# Mutating a minibinder against peptide deformylase

The target is peptide deformylase from *Actinobacillus pleuropneumoniae* serotype 7: MSVLEVVLYPDEGLAKVCEPVAQVDDELNQFIDDMFDTMYEHEGIGLAAPQVGVLKRVITIDIEGDKTNQVVLINPEILESCGETGIEEGCLSIPGHRALVPRKEKVKVKALNRKGEEVIYEADGLFAICIQHEIDHLNGVLFVDHISALKRQRIKEKMQKLKKQIERAK

The starting design is a 63-residue minibinder: SERERAGRELLDTWFRSQPRLGVYLLAKEVGASAGVIAETRRRVREARRDVRRSRRAYRATKQ

A model of the two together, with the target as the first chain:
Amino acid sequence: MSVLEVVLYPDEGLAKVCEPVAQVDDELNQFIDDMFDTMYEHEGIGLAAPQVGVLKRVITIDIEGDKTNQVVLINPEILESCGETGIEEGCLSIPGHRALVPRKEKVKVKALNRKGEEVIYEADGLFAICIQHEIDHLNGVLFVDHISALKRQRIKEKMQKLKKQIERAK
Amino acid sequence: SERERAGRELLDTWFRSQPRLGVYLLAKEVGASAGVIAETRRRVREARRDVRRSRRAYRATKQ
Repeated sequence: MSVLEVVLYPDEGLAKVCEPVAQVDDELNQFIDDMFDTMYEHEGIGLAAPQVGVLKRVITIDIEGDKTNQVVLINPEILESCGETGIEEGCLSIPGHRALVPRKEKVKVKALNRKGEEVIYEADGLFAICIQHEIDHLNGVLFVDHISALKRQRIKEKMQKLKKQIERAK
Repeated sequence: SERERAGRELLDTWFRSQPRLGVYLLAKEVGASAGVIAETRRRVREARRDVRRSRRAYRATKQ
């Protein structure tokens, strides 16, 4: 079990479209375990594989954060959606930044679980928002892609400036 | 609903912790001294107390 390195915006890998998983095997499941460890280390409720530098369509979610309801979505596909909602969103790859993102209130999603079995979730609330957020990552879409280009550029510059500040102080 | 409100509170505390996490992650990336890494990690742990409290409250609204 190990904590993986989190890829930080504006790394180009976060903008790439992830490849489907061809086979759910022991190697993939070890990676999924590492994704959960990484997510818990940083108090996250969701994580997508590109956030740890792996361009595969794999998502981990645990809303409660206590391992009692771990959700794995492999090759997820939204079948239906309805309603409108939105909250301030953020992600581990853009720490310290948030924005209001319009989302569907309810989603029906099909995916494979870590046994390679087809599962269907009918989600609402925070779970539905999290699913949509993480699926965006698999398509190279970050929450900042839902706001104006000017605001997105400002966030990018702040991330680069903070990195430079820390480099100078080391 | 109570669950929706608790969920928003959980995300709010999480958001408030994130600037400190950003500093810690960048300090590791650039190879800062062990002392800087330890101090930035300590500040993350302080902010996580509120996250844990709000997560417990959110769990209490389950079912």

The binder has two helices joined by a loop. Helix 1 lies across the target's strand and loop from Ile87 to Arg98 and reaches the target helix bearing Leu162, Lys163 and Ile166. Helix 2 faces target loops containing the acidic Glu43 and Asp66.

All structures and binding effects here are computed, not measured. Each trial makes one mutation in the parent, the best design so far. Residues belong to the binder unless identified as the target's.

## Trial 1: A27I

The predicted verdict on A27I is greatly reduced binding. Ala27, in helix 1, only grazes target Ile166, and with isoleucine the binder cannot be placed reliably. Isoleucine branches close to the backbone and may suit this helical position poorly, though the contacts offer no explanation. Ala27 stays.

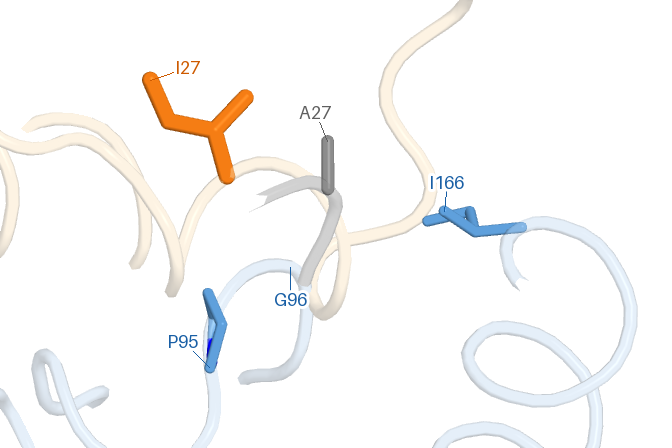
A27I laid onto the parent's pose, with the old side chain gray, the new one orange and target Pro95, Gly96 and Ile166 blue. Here and below, any dashes link polar atoms that lie close in one sampled model; only those that persist from model to model count as bonds in the text.

## Trial 2: R55N

The computed effect of R55N on binding is strongly detrimental. Arg55, in helix 2, forms a salt bridge with target Glu43 and hydrogen-bonds to its backbone. The variant has no dependable pose, plausibly because short, neutral asparagine supplies neither the reach nor the charge. Arg55 is kept.

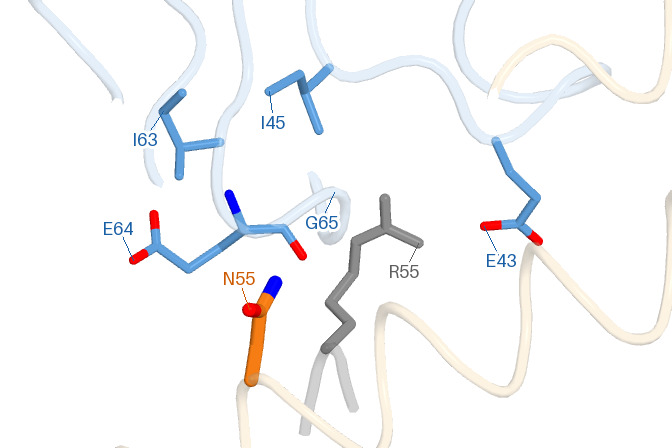
R55N laid onto the parent's pose, near target Glu43, Ile63 and Glu64.

## Trial 3: K62R

Let's talk about K62R, which is predicted to help binding. Lys62, at the end of helix 2, merely brushes target Glu64, Thr68 and Asn69. Arginine rests against target Glu64 and forms salt bridges with both it and target Asp66, so its broad guanidinium group probably spans the two acids better. K62R is carried forward.

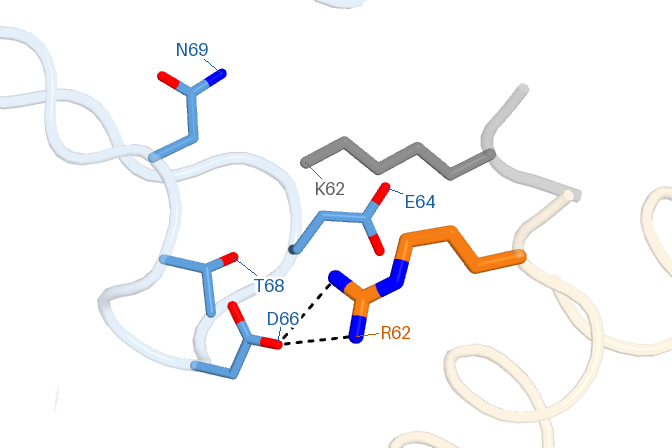
K62R beside target Glu64, Asp66, Thr68 and Asn69.

## Trial 4: Q18F

If Q18F is made, binding is expected to be comparable. Gln18, in helix 1, lies against target Pro95, whereas phenylalanine meets target Gly90, Cys91 and Leu92. Elsewhere Arg8 and Leu10 gain contacts while Trp14 and Phe15 lose some, so the changes may cancel. The parent stands.

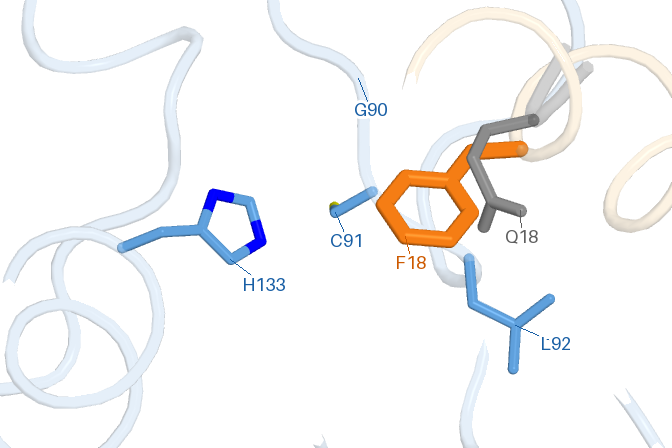
Q18F near target Gly90, Cys91 and Leu92, with the parent laid onto the new pose.

## Trial 5: R3E

For R3E, the modelled verdict is much weaker binding. Arg3, early in helix 1, pairs with target Glu64, and the variant finds no convincing placement. Reversing the charge probably turns a salt bridge into repulsion. Arg3 remains.

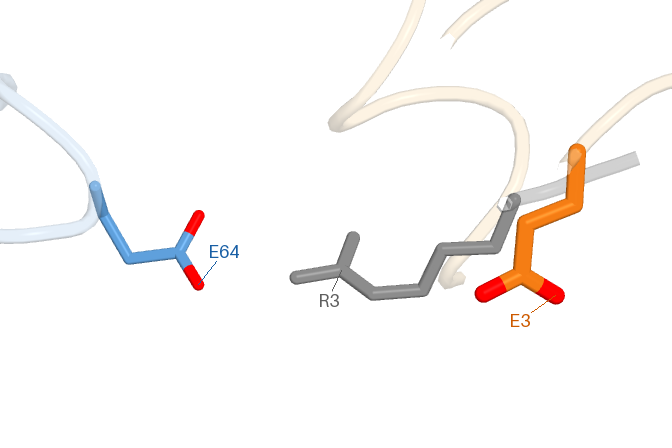
R3E laid onto the parent's pose, beside target Glu64.

## Trial 6: K28E

The predicted effect of K28E on binding is detrimental. Lys28, in helix 1, forms a salt bridge with target Glu5, while glutamate makes no lasting contact with the target. Losing that charge pair is the likely cost, and the mutation is dropped.

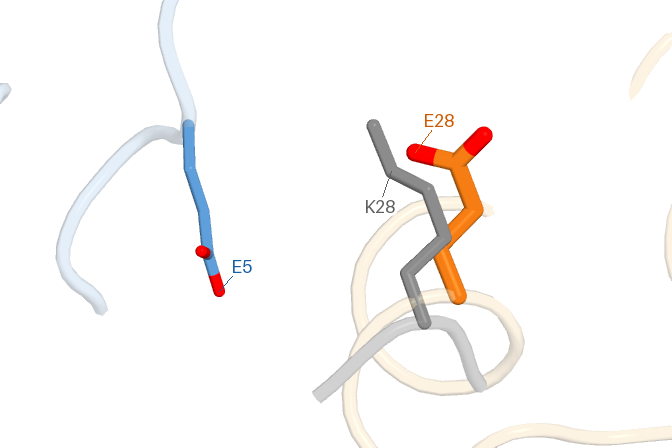
K28E beside target Glu5.

## Trial 7: P19R

Consider P19R, which is predicted to hurt binding badly. Both proline and arginine sit against target Gly96 from this helix 1 position, but their neighbors' contacts shift. Gln18 leaves target Pro95, and Val23 leaves target Leu162 and Ile166, although Leu11 and Asp12 gain contacts. Proline's constrained backbone may shape the helix to fit the target. Pro19 stays.

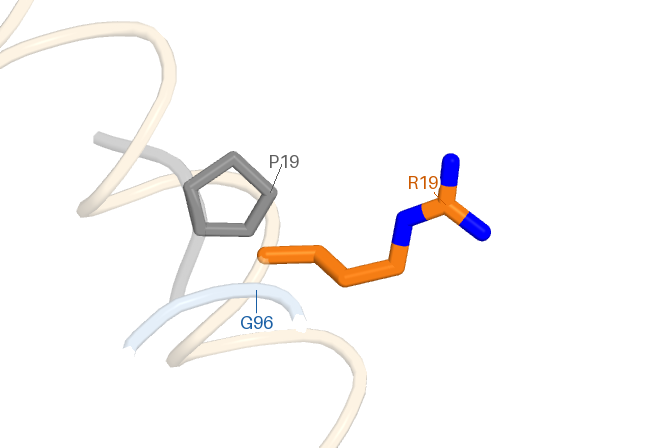
P19R beside target Gly96.

## Trial 8: A32M

With A32M, binding is expected to be far poorer. Ala32, in the connecting loop, has only glancing contact with target Lys170, and the methionine variant yields no trustworthy pose. The loop may not accommodate a longer side chain, but so faint a contact cannot establish the cause. Ala32 is kept.

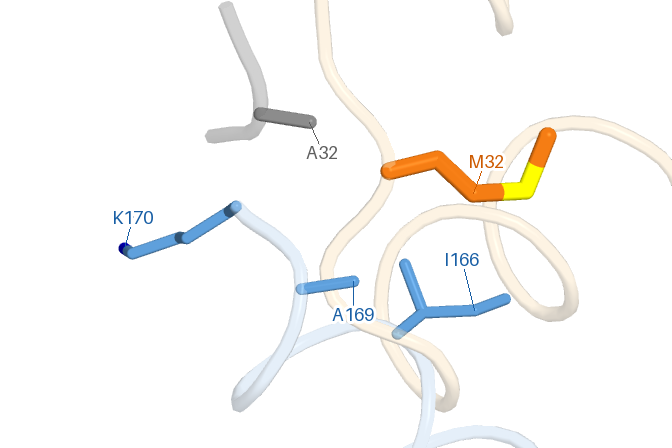
A32M laid onto the parent's pose, near target Ile166, Ala169 and Lys170.

## Trial 9: L26F

The computed verdict on L26F is sharply reduced binding. Leu26, in helix 1, nestles among target Leu8, Leu162, Lys163 and Ile166. Phenylalanine keeps only the last of these and adds target Gln165, while Phe15, Gln18 and Val23 also lose contacts. The rigid ring seems too bulky for the space leucine fills, so the parent is retained.

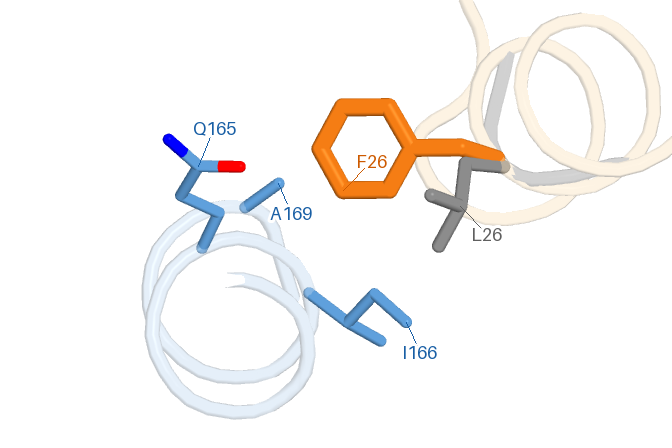
L26F near target Gln165, Ile166 and Ala169, with the parent laid onto the new pose.

## Trial 10: E29Q

The modelled effect of E29Q on binding is favorable. Glu29, in helix 1, forms a salt bridge with target Lys163, whereas glutamine just skims target Leu8, so the local contacts do not explain the gain.

Farther away, Arg8 gains a hydrogen bond to the backbone of target Gly86, and Leu10 and Leu11 settle against target Ile45 and Ile87, respectively. Trp14 and Phe15 give up some contacts, but the helix may sit better overall. E29Q joins K62R in the parent.

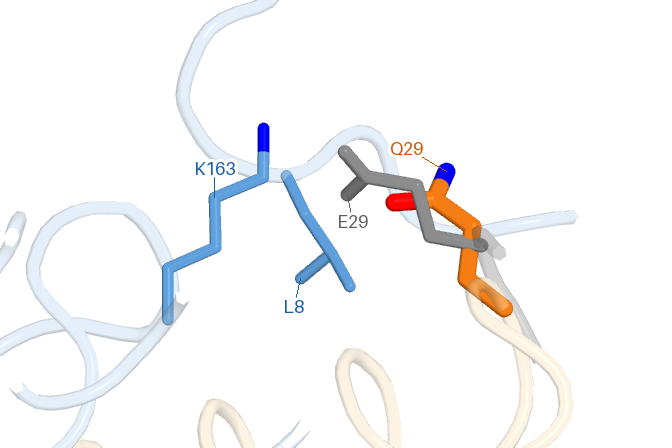
E29Q near target Leu8 and Lys163.

## Trial 11: R16K

Let's look at R16K, which leaves predicted binding about the same. Arg16, in helix 1, lies against target Arg98 despite their shared positive charge, and lysine hardly reaches it. Reduced repulsion might offset lost packing, though the contacts do not settle this. Arg16 stays.

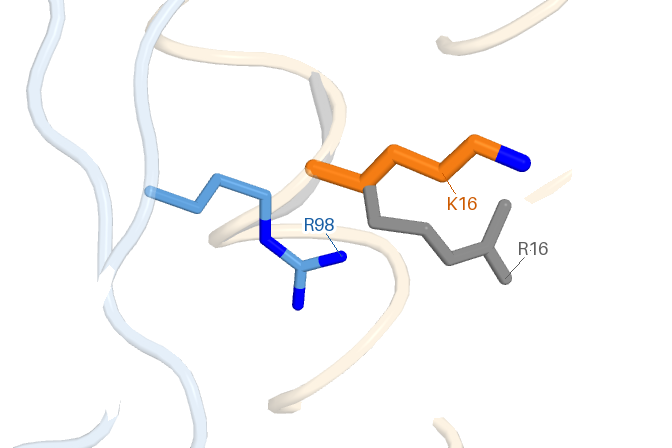
R16K beside target Arg98.

## Trial 12: R48F

If R48F is made, binding is predicted to be better. Arg48, in helix 2, leans on target His42 and Glu43 and hydrogen-bonds to the histidine. Phenylalanine loses that bond but keeps both packing partners, suggesting that a flat ring suits this surface. Trp14 also reaches target Cys130, and Gln18 gains a hydrogen bond to the backbone of target His42. The parent now carries K62R, E29Q and R48F.

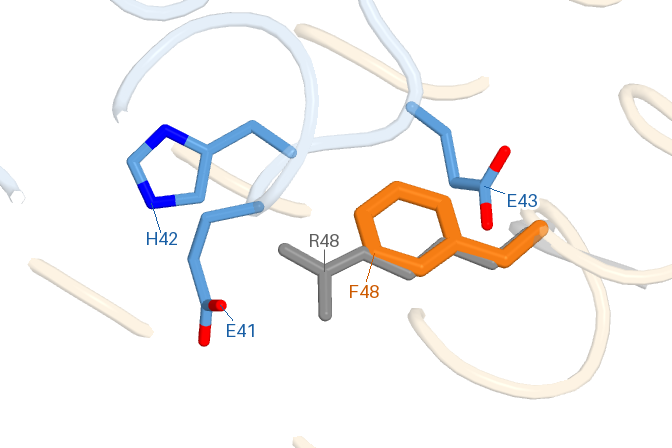
R48F beside target Glu41, His42 and Glu43.

## Trial 13: R59Y

The predicted verdict on R59Y is a large loss of binding. Arg59, in helix 2, rests on target Glu64 and hydrogen-bonds to its backbone. With tyrosine, no reliable complex emerges. A flexible, positive side chain probably suits this acidic loop better than a neutral ring does, and Arg59 is kept.

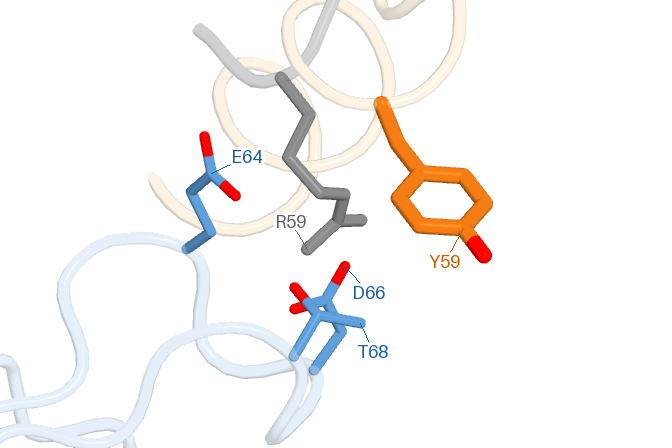
R59Y laid onto the parent's pose, near target Glu64, Asp66 and Thr68.

## Trial 14: V30A

The computed effect of V30A on binding is roughly neutral. Val30, late in helix 1, contacts target Ile166 and Glu167, while alanine instead makes a backbone hydrogen bond to target Lys170. New contacts from Leu26, Gln29 and Arg62 may compensate for the smaller side chain. The parent is unchanged.

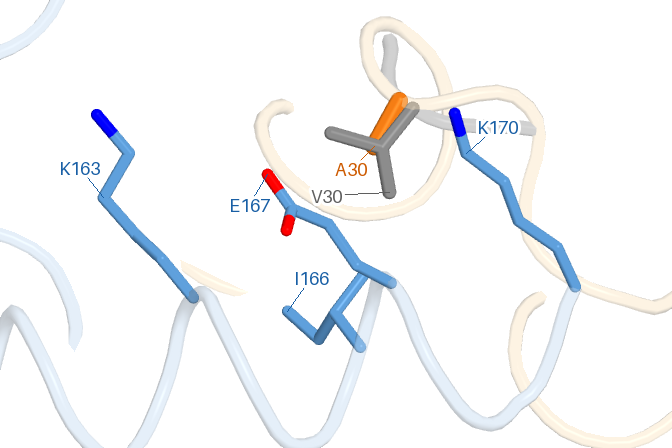
V30A near target Lys163, Ile166, Glu167 and Lys170.

## Trial 15: R16N

Take R16N, which is predicted to make little difference to binding. Arginine presses against target Arg98, whereas asparagine scarcely meets it. Removing the like charge brings no evident benefit, perhaps because contacts are lost too, including Phe15's with target Glu88 and Ser33's backbone hydrogen bond with target Ala169. Arg16 remains.

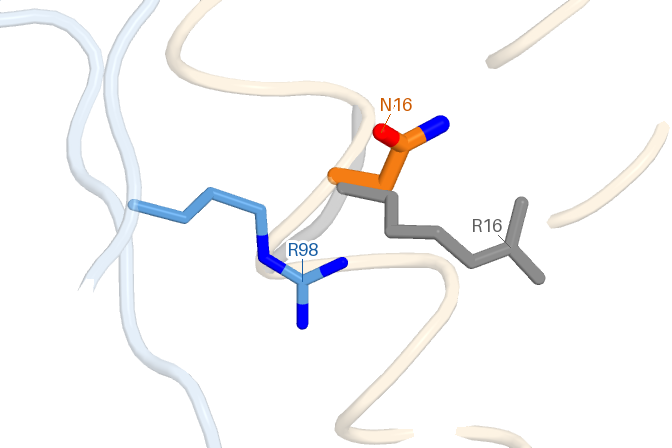
R16N beside target Arg98.

## Trial 16: A27R

With A27R, binding is expected to be comparable. Alanine lightly touches target Ile166, and arginine does little more with target Gln165 and Ile166. Since this long residue is tolerated, size alone is unlikely to explain the isoleucine result. Arginine's greater preference for helices may matter, although the two trials have different parents. Ala27 stays.

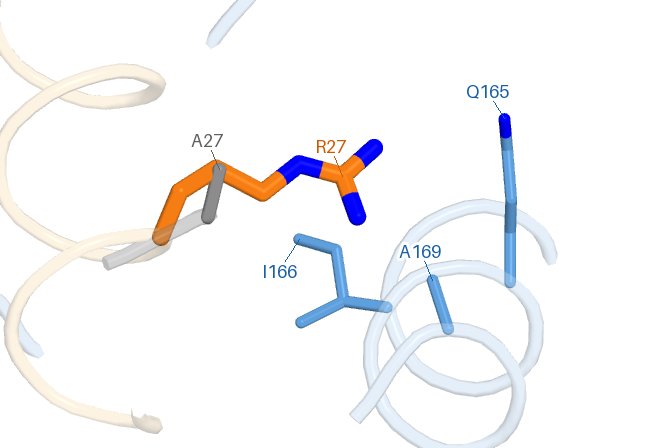
A27R near target Gln165, Ile166 and Ala169.

## Trial 17: R16K with Phe48 present

On this parent, the modelled verdict on R16K is greatly reduced binding. Arg16 contacts target Arg98 as before, but the lysine variant cannot be positioned with confidence. The same mutation is about neutral before R48F, as is asparagine after it. The contacts do not explain the discrepancy, which may reflect the changed parent or uncertainty in the prediction. Arg16 is kept.

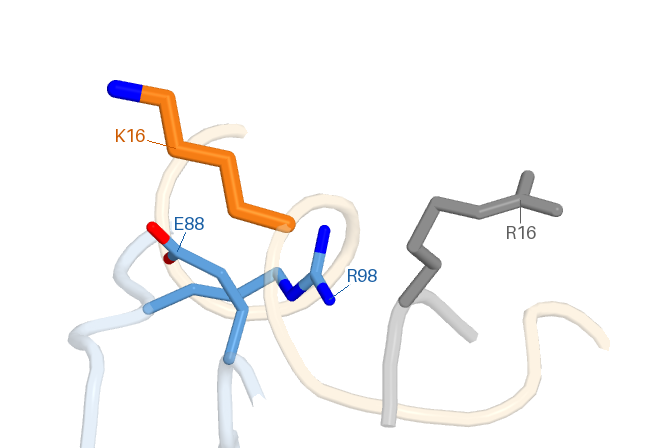
R16K laid onto the parent's pose, near target Glu88 and Arg98.

## Trial 18: Q18E

The predicted effect of Q18E on binding is strongly detrimental. Gln18 hydrogen-bonds to the backbone of target His42 and lies against target Cys91 and Leu92. Glutamate bonds instead to the backbone of target Gly96 and His97, while Arg8 loses target Thr85 and Tyr58 loses target Leu126. Because an earlier parent tolerates phenylalanine here, negative charge is a likelier cause than the loss of the amide. Gln18 stays.

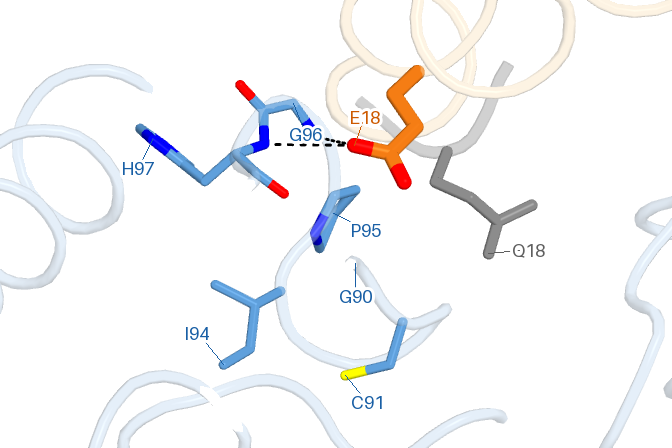
Q18E near target Cys91, Gly96 and His97, with the parent laid onto the new pose.

## The design with E29Q, R48F and K62R

The best design carries these three mutations and is predicted to bind far better than the start, with a confidently modelled interface.

Its sequence is: SERERAGRELLDTWFRSQPRLGVYLLAKQVGASAGVIAETRRRVREAFRDVRRSRRAYRATRQ

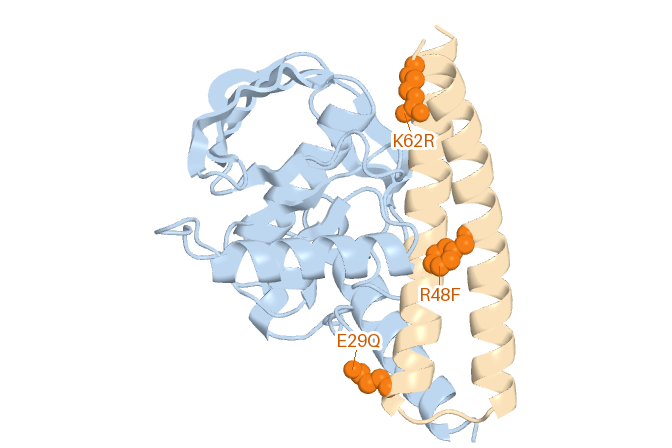
The whole complex, with the target pale blue, the binder pale orange and the side chains from E29Q, R48F and K62R as orange spheres.

## What this target wants from a binder

The predictions favor long, positive side chains facing the target's acidic loops around Glu43, Glu64 and Asp66. Arginine fills that role at binder positions 3, 55, 59 and 62, and Lys28 similarly complements target Glu5. Charge is not preferred everywhere, however. Position 48 does better with phenylalanine against target His42 and Glu43, and position 29 with neutral glutamine, even at the cost of a salt bridge.

Along helix 1, the predictions favor proline at 19, leucine at 26 and an uncharged residue at 18. Leu10, Leu11, Trp14 and Phe15 supply much of the modelled hydrophobic packing, though no trial varies them. Position 30 accepts valine or alanine, while the evidence at 16 is mixed.

The predictions argue against acidic residues at 3, 18 and 28, a short neutral residue at 55, aromatic rings at 26 and 59, arginine at 19, isoleucine at 27 and methionine at 32.